# A nanobody against a bacterial plasmid stabilization protein

A surface that mixes charged and nonpolar groups poses a double problem: a binder must cover the nonpolar parts without stripping water from charges that it cannot pair. The site on this bacterial plasmid stabilization protein is such a surface, with aromatic and aliphatic side chains on its strands, acids in its loops, and both acids and lysines in a helical stretch. All structures and binding effects described here come from computation rather than experiment.

Target sequence: MSNFRIFETDEFKKKLDKLSAKNRKLITSKLKDYVYPQLKENPFWGTNVKKLNEYDPDTWRYRMGKYRIFYSIGKEDDIIYILTIEARKDAYKKKG

Starting nanobody: QVQLVESGGGLVQPGGSLRLSCAASGRGKIPLSVNWVRQPPGKGLEWVSGILLPTGSTVYADSVEGRFTIIRDNDKKMVYLQMTSLKTEDTAVYYCAKDKDGGISRGRGLDSEGQGTQVTVSS

Residues are numbered sequentially along each chain, not by an antibody scheme. Of the nanobody's three binding loops, CDR1 initially lies along the target's loop around Tyr55, CDR2 meets target Phe70, Leu83 and Thr84, and CDR3 reaches target Ser72. Each swap is made in the current lead, the best design so far, beginning with the starting nanobody.

1. Swapping serine 105 to asparagine in CDR3 is predicted to leave binding about the same. The serine has no steady partner, and the longer amide only grazes target Thr9 and Glu11, apparently too lightly to matter. The starting design remains the current lead.

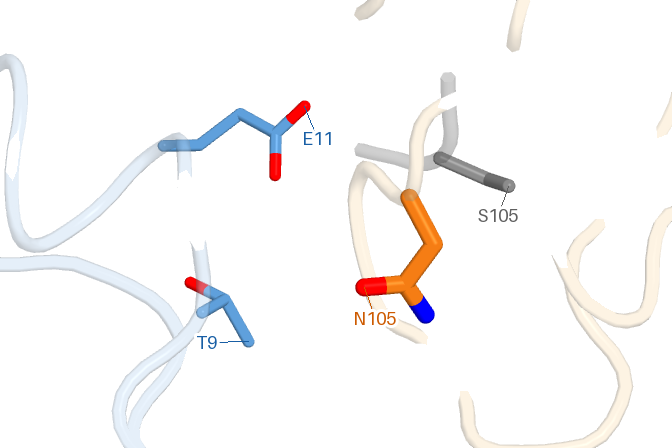
Serine 105 to asparagine beside target Thr9 and Glu11, with the old side chain gray, the new one orange and target residues blue. The close-ups each come from a single predicted structure, whose polar contacts are dashed; the discussion ignores those that don't recur across predictions.

2. Changing leucine 32 to tyrosine in CDR1 is predicted to impair binding. The leucine rests against target Tyr55, Pro57 and Thr59, while its backbone hydrogen-bonds to that of target Asp56. The variant cannot be placed reliably, so crowding by the larger ring is only a plausible explanation. Leucine stays.

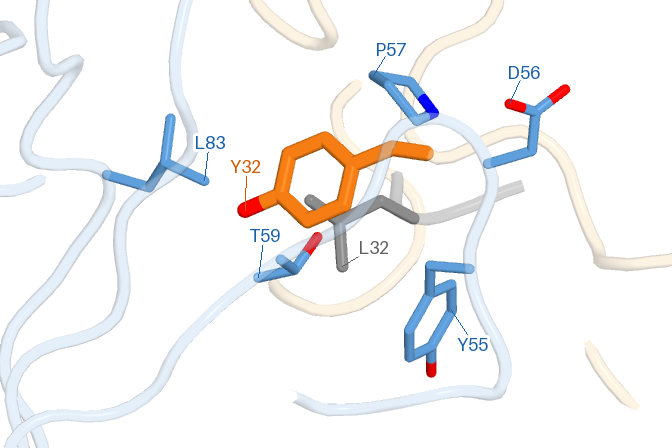
Leucine 32 to tyrosine, with target Tyr55, Asp56, Pro57, Thr59 and Leu83.

3. Isoleucine 104 to leucine, in CDR3, makes no appreciable difference to predicted binding. The isoleucine only brushes target Glu11, so moving its branch point may put little at stake, although the variant's pose is uncertain. The swap is not kept.

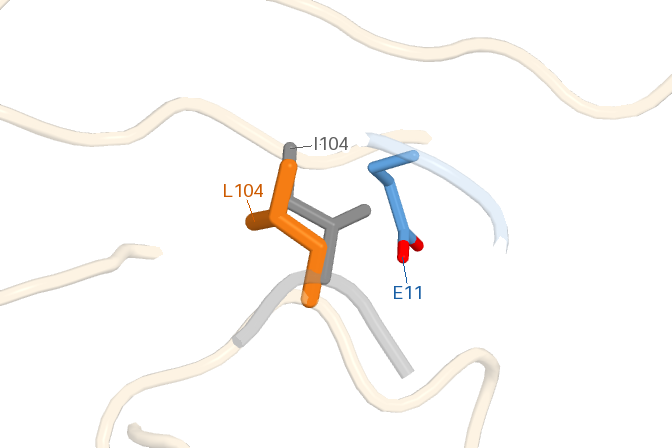
Isoleucine 104 to leucine near target Glu11.

4. The CDR1 swap of proline 31 to lysine is predicted to impair binding. The proline has only slight contact with target Tyr55 and Asp56, but it sits between binder Ile30 and Leu32, which both hydrogen-bond to the target's backbone. Its ring may hold that stretch in shape, though the variant gives no dependable structure to confirm this. Proline is retained.

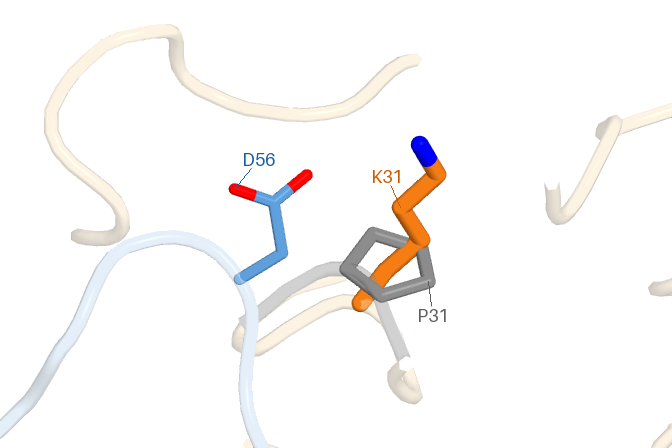
Proline 31 to lysine beside target Asp56.

5. Reversing a CDR3 charge, lysine 100 to aspartate, is predicted to impair binding. The lysine merely skims target Pro57 and the variant's placement is unresolved, so the contacts do not explain the loss. Added negative charge may be unwelcome near an acid-rich site. The current lead stands.

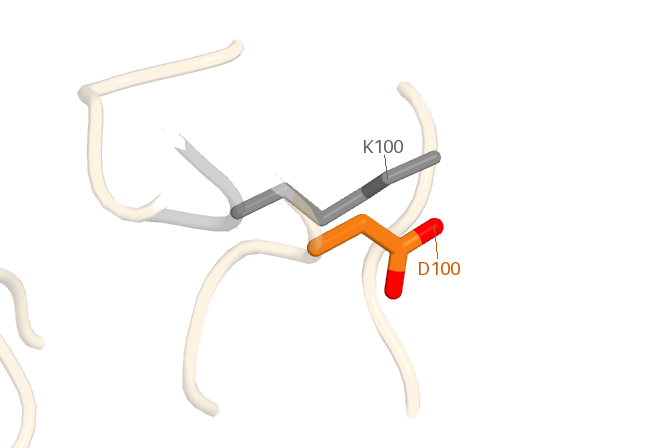
Lysine 100 to aspartate, with no target residue near enough to be drawn.

6. With isoleucine 104 to arginine, predicted binding is essentially unchanged. In place of a faint contact with target Glu11, the new side chain lies against target Tyr81. Elsewhere, binder Arg106 gains a salt bridge to target Glu11, while binder Leu32 loses its packing against target Tyr55. Gains and losses may cancel, and the swap is set aside.

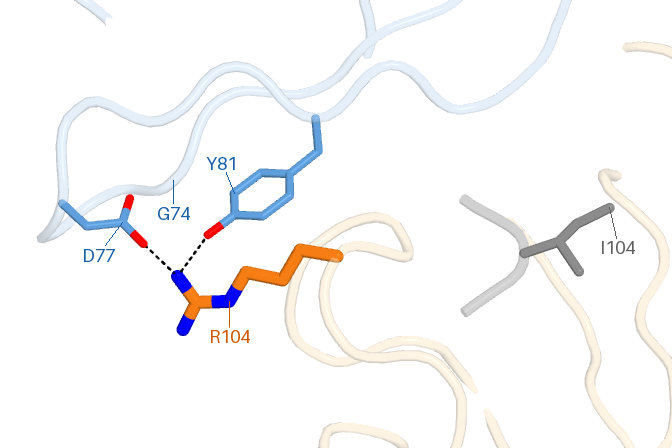
Isoleucine 104 to arginine, with the old binder laid onto the new pose beside target Gly74, Asp77 and Tyr81.

7. Lengthening aspartate 101 to glutamate in CDR3 has little effect on predicted binding. Both the charge and the backbone hydrogen bond to target Ser72 survive. The longer side chain also leans on target Tyr81, but this brings no evident benefit, and aspartate stays.

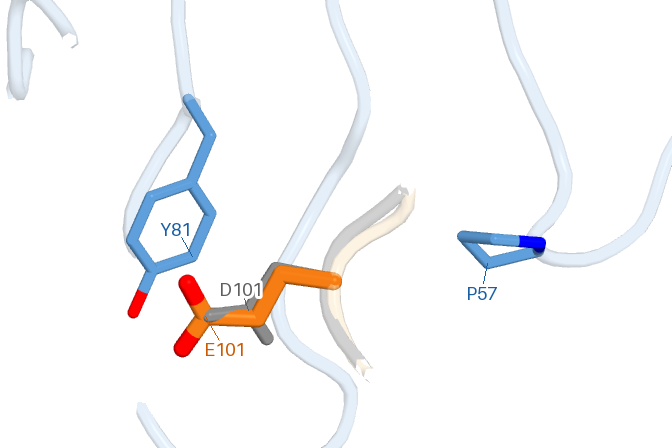
Aspartate 101 to glutamate, with target Pro57 and Tyr81.

8. Proline 54 to phenylalanine, in CDR2, is predicted to be roughly neutral. The proline sits against target Tyr55. An aromatic ring could offer comparable nonpolar surface, but the modelled pose is too doubtful to show whether it does. The current lead is unchanged.

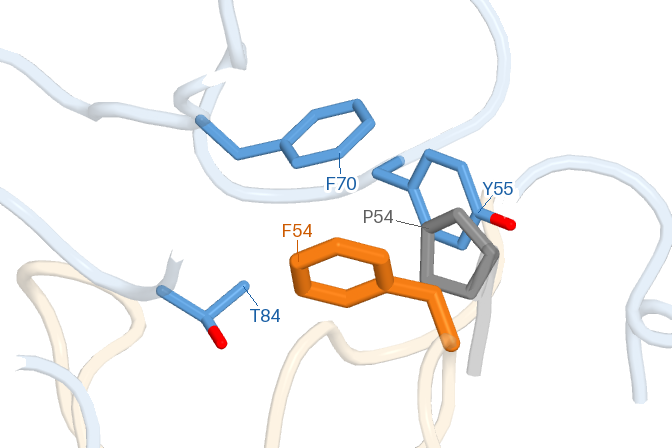
Proline 54 to phenylalanine, with target Tyr55, Phe70 and Thr84.

9. Converting leucine 52 to lysine in CDR2 is predicted to impair binding. The leucine covers target Leu83 and Thr84. No reliable pose emerges for the variant, but a charged amine here would probably have to shed water while giving up a good hydrophobic contact. Leucine is kept.

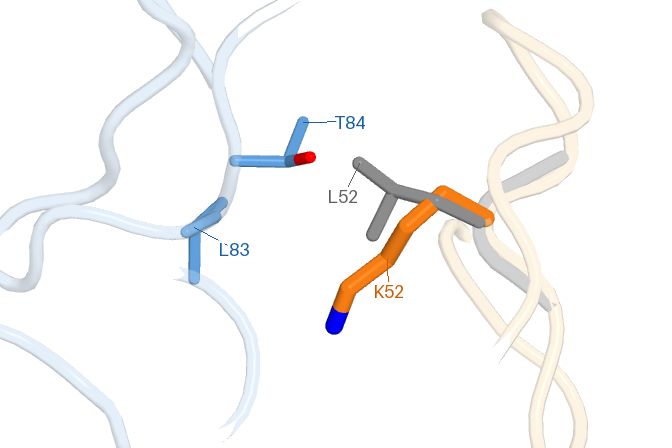
Leucine 52 to lysine, with the variant laid onto the earlier design's pose beside target Leu83 and Thr84.

10. Changing serine 105 to arginine leaves predicted binding much as it was. Where the serine has no lasting contact, the arginine extends to target Tyr81. Since asparagine is also neutral here, this CDR3 position appears tolerant and of little consequence. The swap is not carried forward.

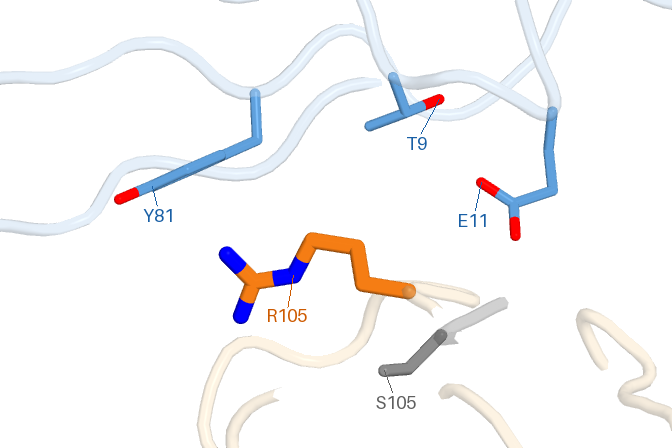
Serine 105 to arginine, with target Thr9, Glu11 and Tyr81.

11. Lysine 29 to histidine, in CDR1, is predicted to impair binding. The lysine runs along target Glu54, Tyr55 and Asp56, hydrogen-bonds to the backbone of target Asn53, and forms a salt bridge with target Asp58. Histidine is shorter and mostly uncharged, so it probably cannot serve this acidic loop as well, though its own contacts are uncertain. Lysine stays.

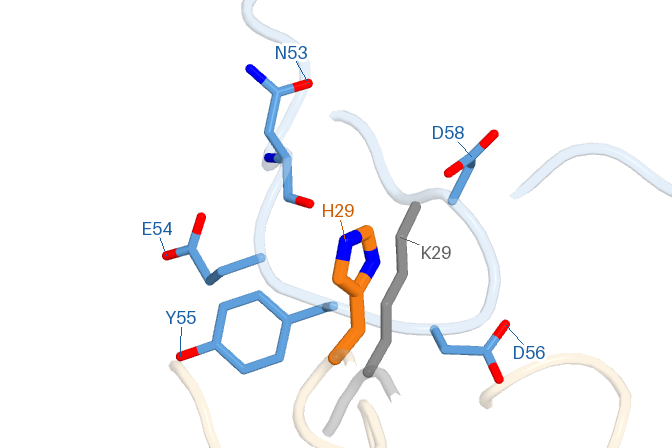
Lysine 29 to histidine, with target Asn53, Glu54, Tyr55, Asp56 and Asp58.

12. The CDR3 swap of glycine 103 to leucine is predicted to improve binding greatly. The glycine scarcely reaches target Leu83, whereas the leucine settles against target Tyr81. Binder Ile30 also gains packing with target Glu54, and binder Ser57 with target Glu11, although binder Asp101 comes near the like charge of target Asp77. Burial of nonpolar surface is a likely source of the gain. Reaching that tyrosine from binder position 101, 104 or 105 brings no such benefit, so the placement and character of the side chain seem to matter. This variant becomes the current lead.

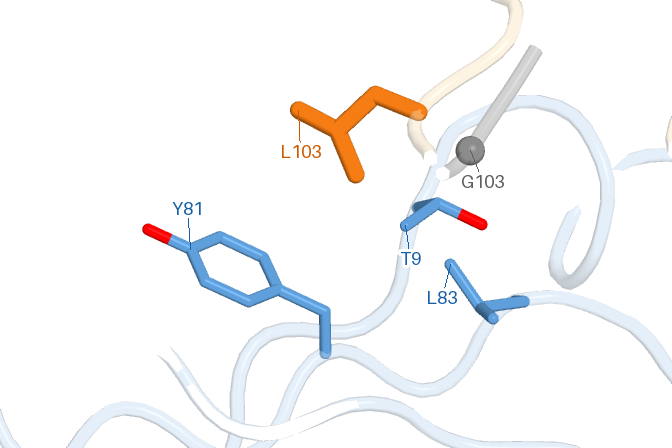
Glycine 103 to leucine, with target Thr9, Tyr81 and Leu83.

13. Changing serine 57 to aspartate in CDR2 is predicted to improve binding. The serine touches target Glu11 and hydrogen-bonds to target Lys15, Thr84 and Glu86. The aspartate keeps the bond to Thr84 and makes a salt bridge with Lys15. That charge pair apparently outweighs both the lost bond to Glu86 and the nearness of the target's acids. The swap joins Leu103 in the current lead.

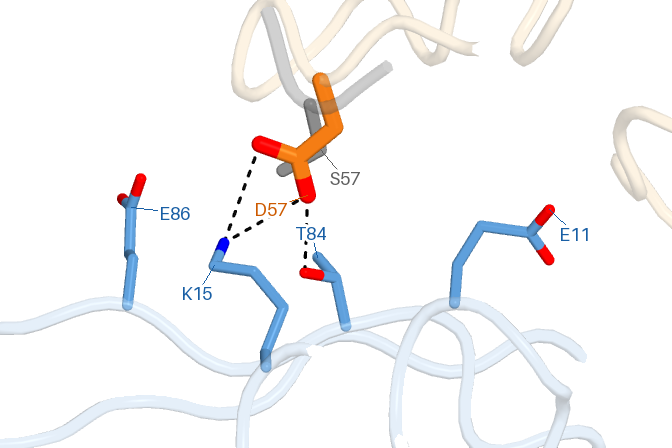
Serine 57 to aspartate, with target Glu11, Lys15, Thr84 and Glu86.

14. Glycine 102 to histidine, in CDR3, is predicted to impair binding severely. The glycine makes only glancing contact with target Pro57 and Leu83, while the histidine presses against target Pro57, Ser72 and Tyr81 and hydrogen-bonds to Ser72. However, binder Asp101 loses its backbone bond to that serine and its packing against that tyrosine, and binder Leu52 loses its hold on target Leu83. The ring seems to make its contacts by displacing more valuable ones. Glycine is retained.

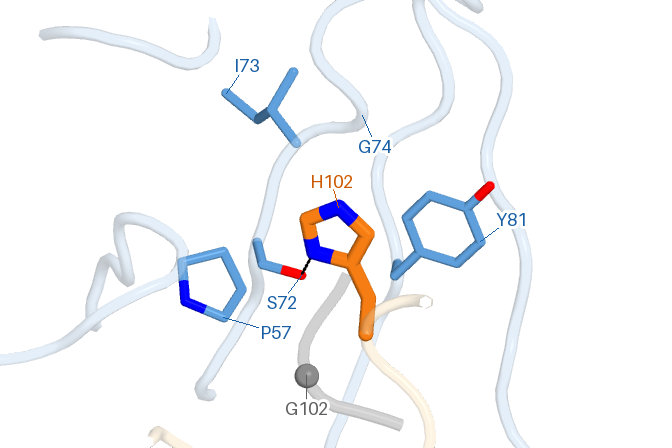
Glycine 102 to histidine, with target Pro57, Ser72, Ile73, Gly74 and Tyr81.

15. Swapping leucine 53 to methionine in CDR2 is predicted to improve binding. Either residue only grazes target Tyr55, so the contacts do not account for the gain. The flexible, unbranched side chain might let the loop settle more comfortably. Met53 is carried forward with Asp57 and Leu103.

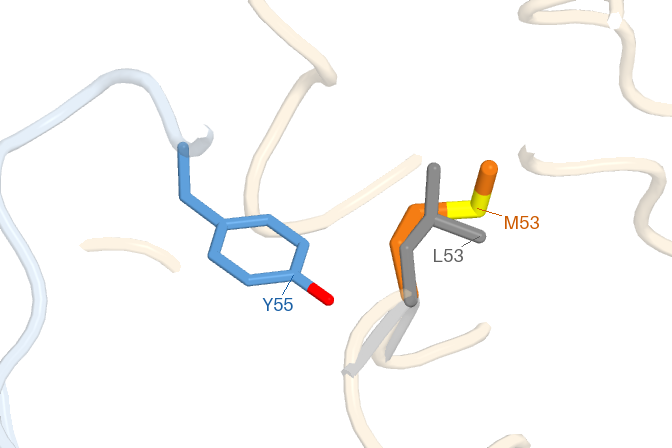
Leucine 53 to methionine near target Tyr55.

16. Aspartate 101 to threonine, in CDR3, is predicted to impair binding. The threonine keeps the backbone bond to target Ser72 and the packing against target Tyr81, and it removes the like-charge approach to target Asp77. But the aspartate's hydrogen bond to Tyr81 disappears, as does a backbone hydrogen bond between binder Val2 and target Asp56. Together with the neutral glutamate trial on the starting design, this suggests that a carboxylate here is worth its electrostatic cost. The current lead stands.

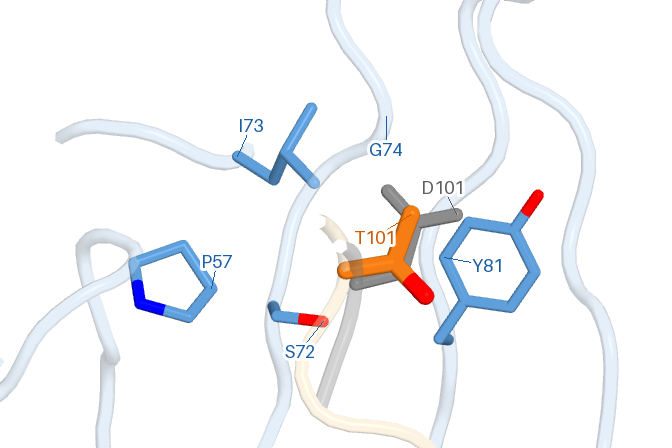
Aspartate 101 to threonine, with target Pro57, Ser72, Ile73, Gly74 and Tyr81.

The best design overall is that of trial 15, combining glycine 103 to leucine, serine 57 to aspartate and leucine 53 to methionine. It is predicted to bind far better than the starting nanobody, and its interface is modelled with confidence.

Final nanobody: QVQLVESGGGLVQPGGSLRLSCAASGRGKIPLSVNWVRQPPGKGLEWVSGILMPTGDTVYADSVEGRFTIIRDNDKKMVYLQMTSLKTEDTAVYYCAKDKDGLISRGRGLDSEGQGTQVTVSS

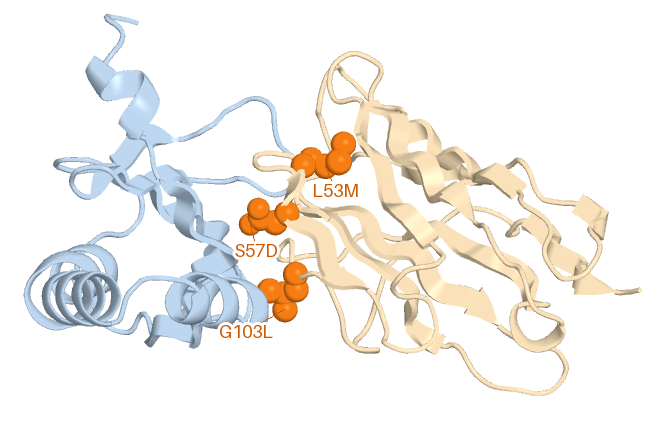
The whole final complex, with the target pale blue, the binder pale orange and the side chains that differ from the start as orange spheres.

Along the target's acidic loop, the predictions favor a CDR1 that pairs backbone to backbone through binder Ile30 and Leu32. They prefer a long, positive lysine at binder position 29, a proline at 31 and an aliphatic leucine at 32. Histidine, lysine and tyrosine, respectively, are swaps to avoid there.

In CDR2, they favor a nonpolar residue at 52 over target Leu83 and Thr84, where lysine fares poorly, and an aspartate at 57 to pair with target Lys15. Methionine is preferred to leucine at 53, for reasons that remain unclear. Binder Pro54 and Thr55 cover target Phe70 in the final model, although position 54 tolerates phenylalanine in the starting design.

In CDR3, the largest predicted gain comes from a hydrophobic leucine at 103 against target Tyr81. Beside it, the predictions favor lysine over aspartate at 100, an acid at 101 with its backbone bonded to target Ser72, and a small glycine over a bulky histidine at 102. Positions 104 and 105 are indifferent to the swaps tried. Across this site, the predictions favor added contacts that suit the local chemistry and leave the existing backbone hydrogen bonds and nonpolar packing in place.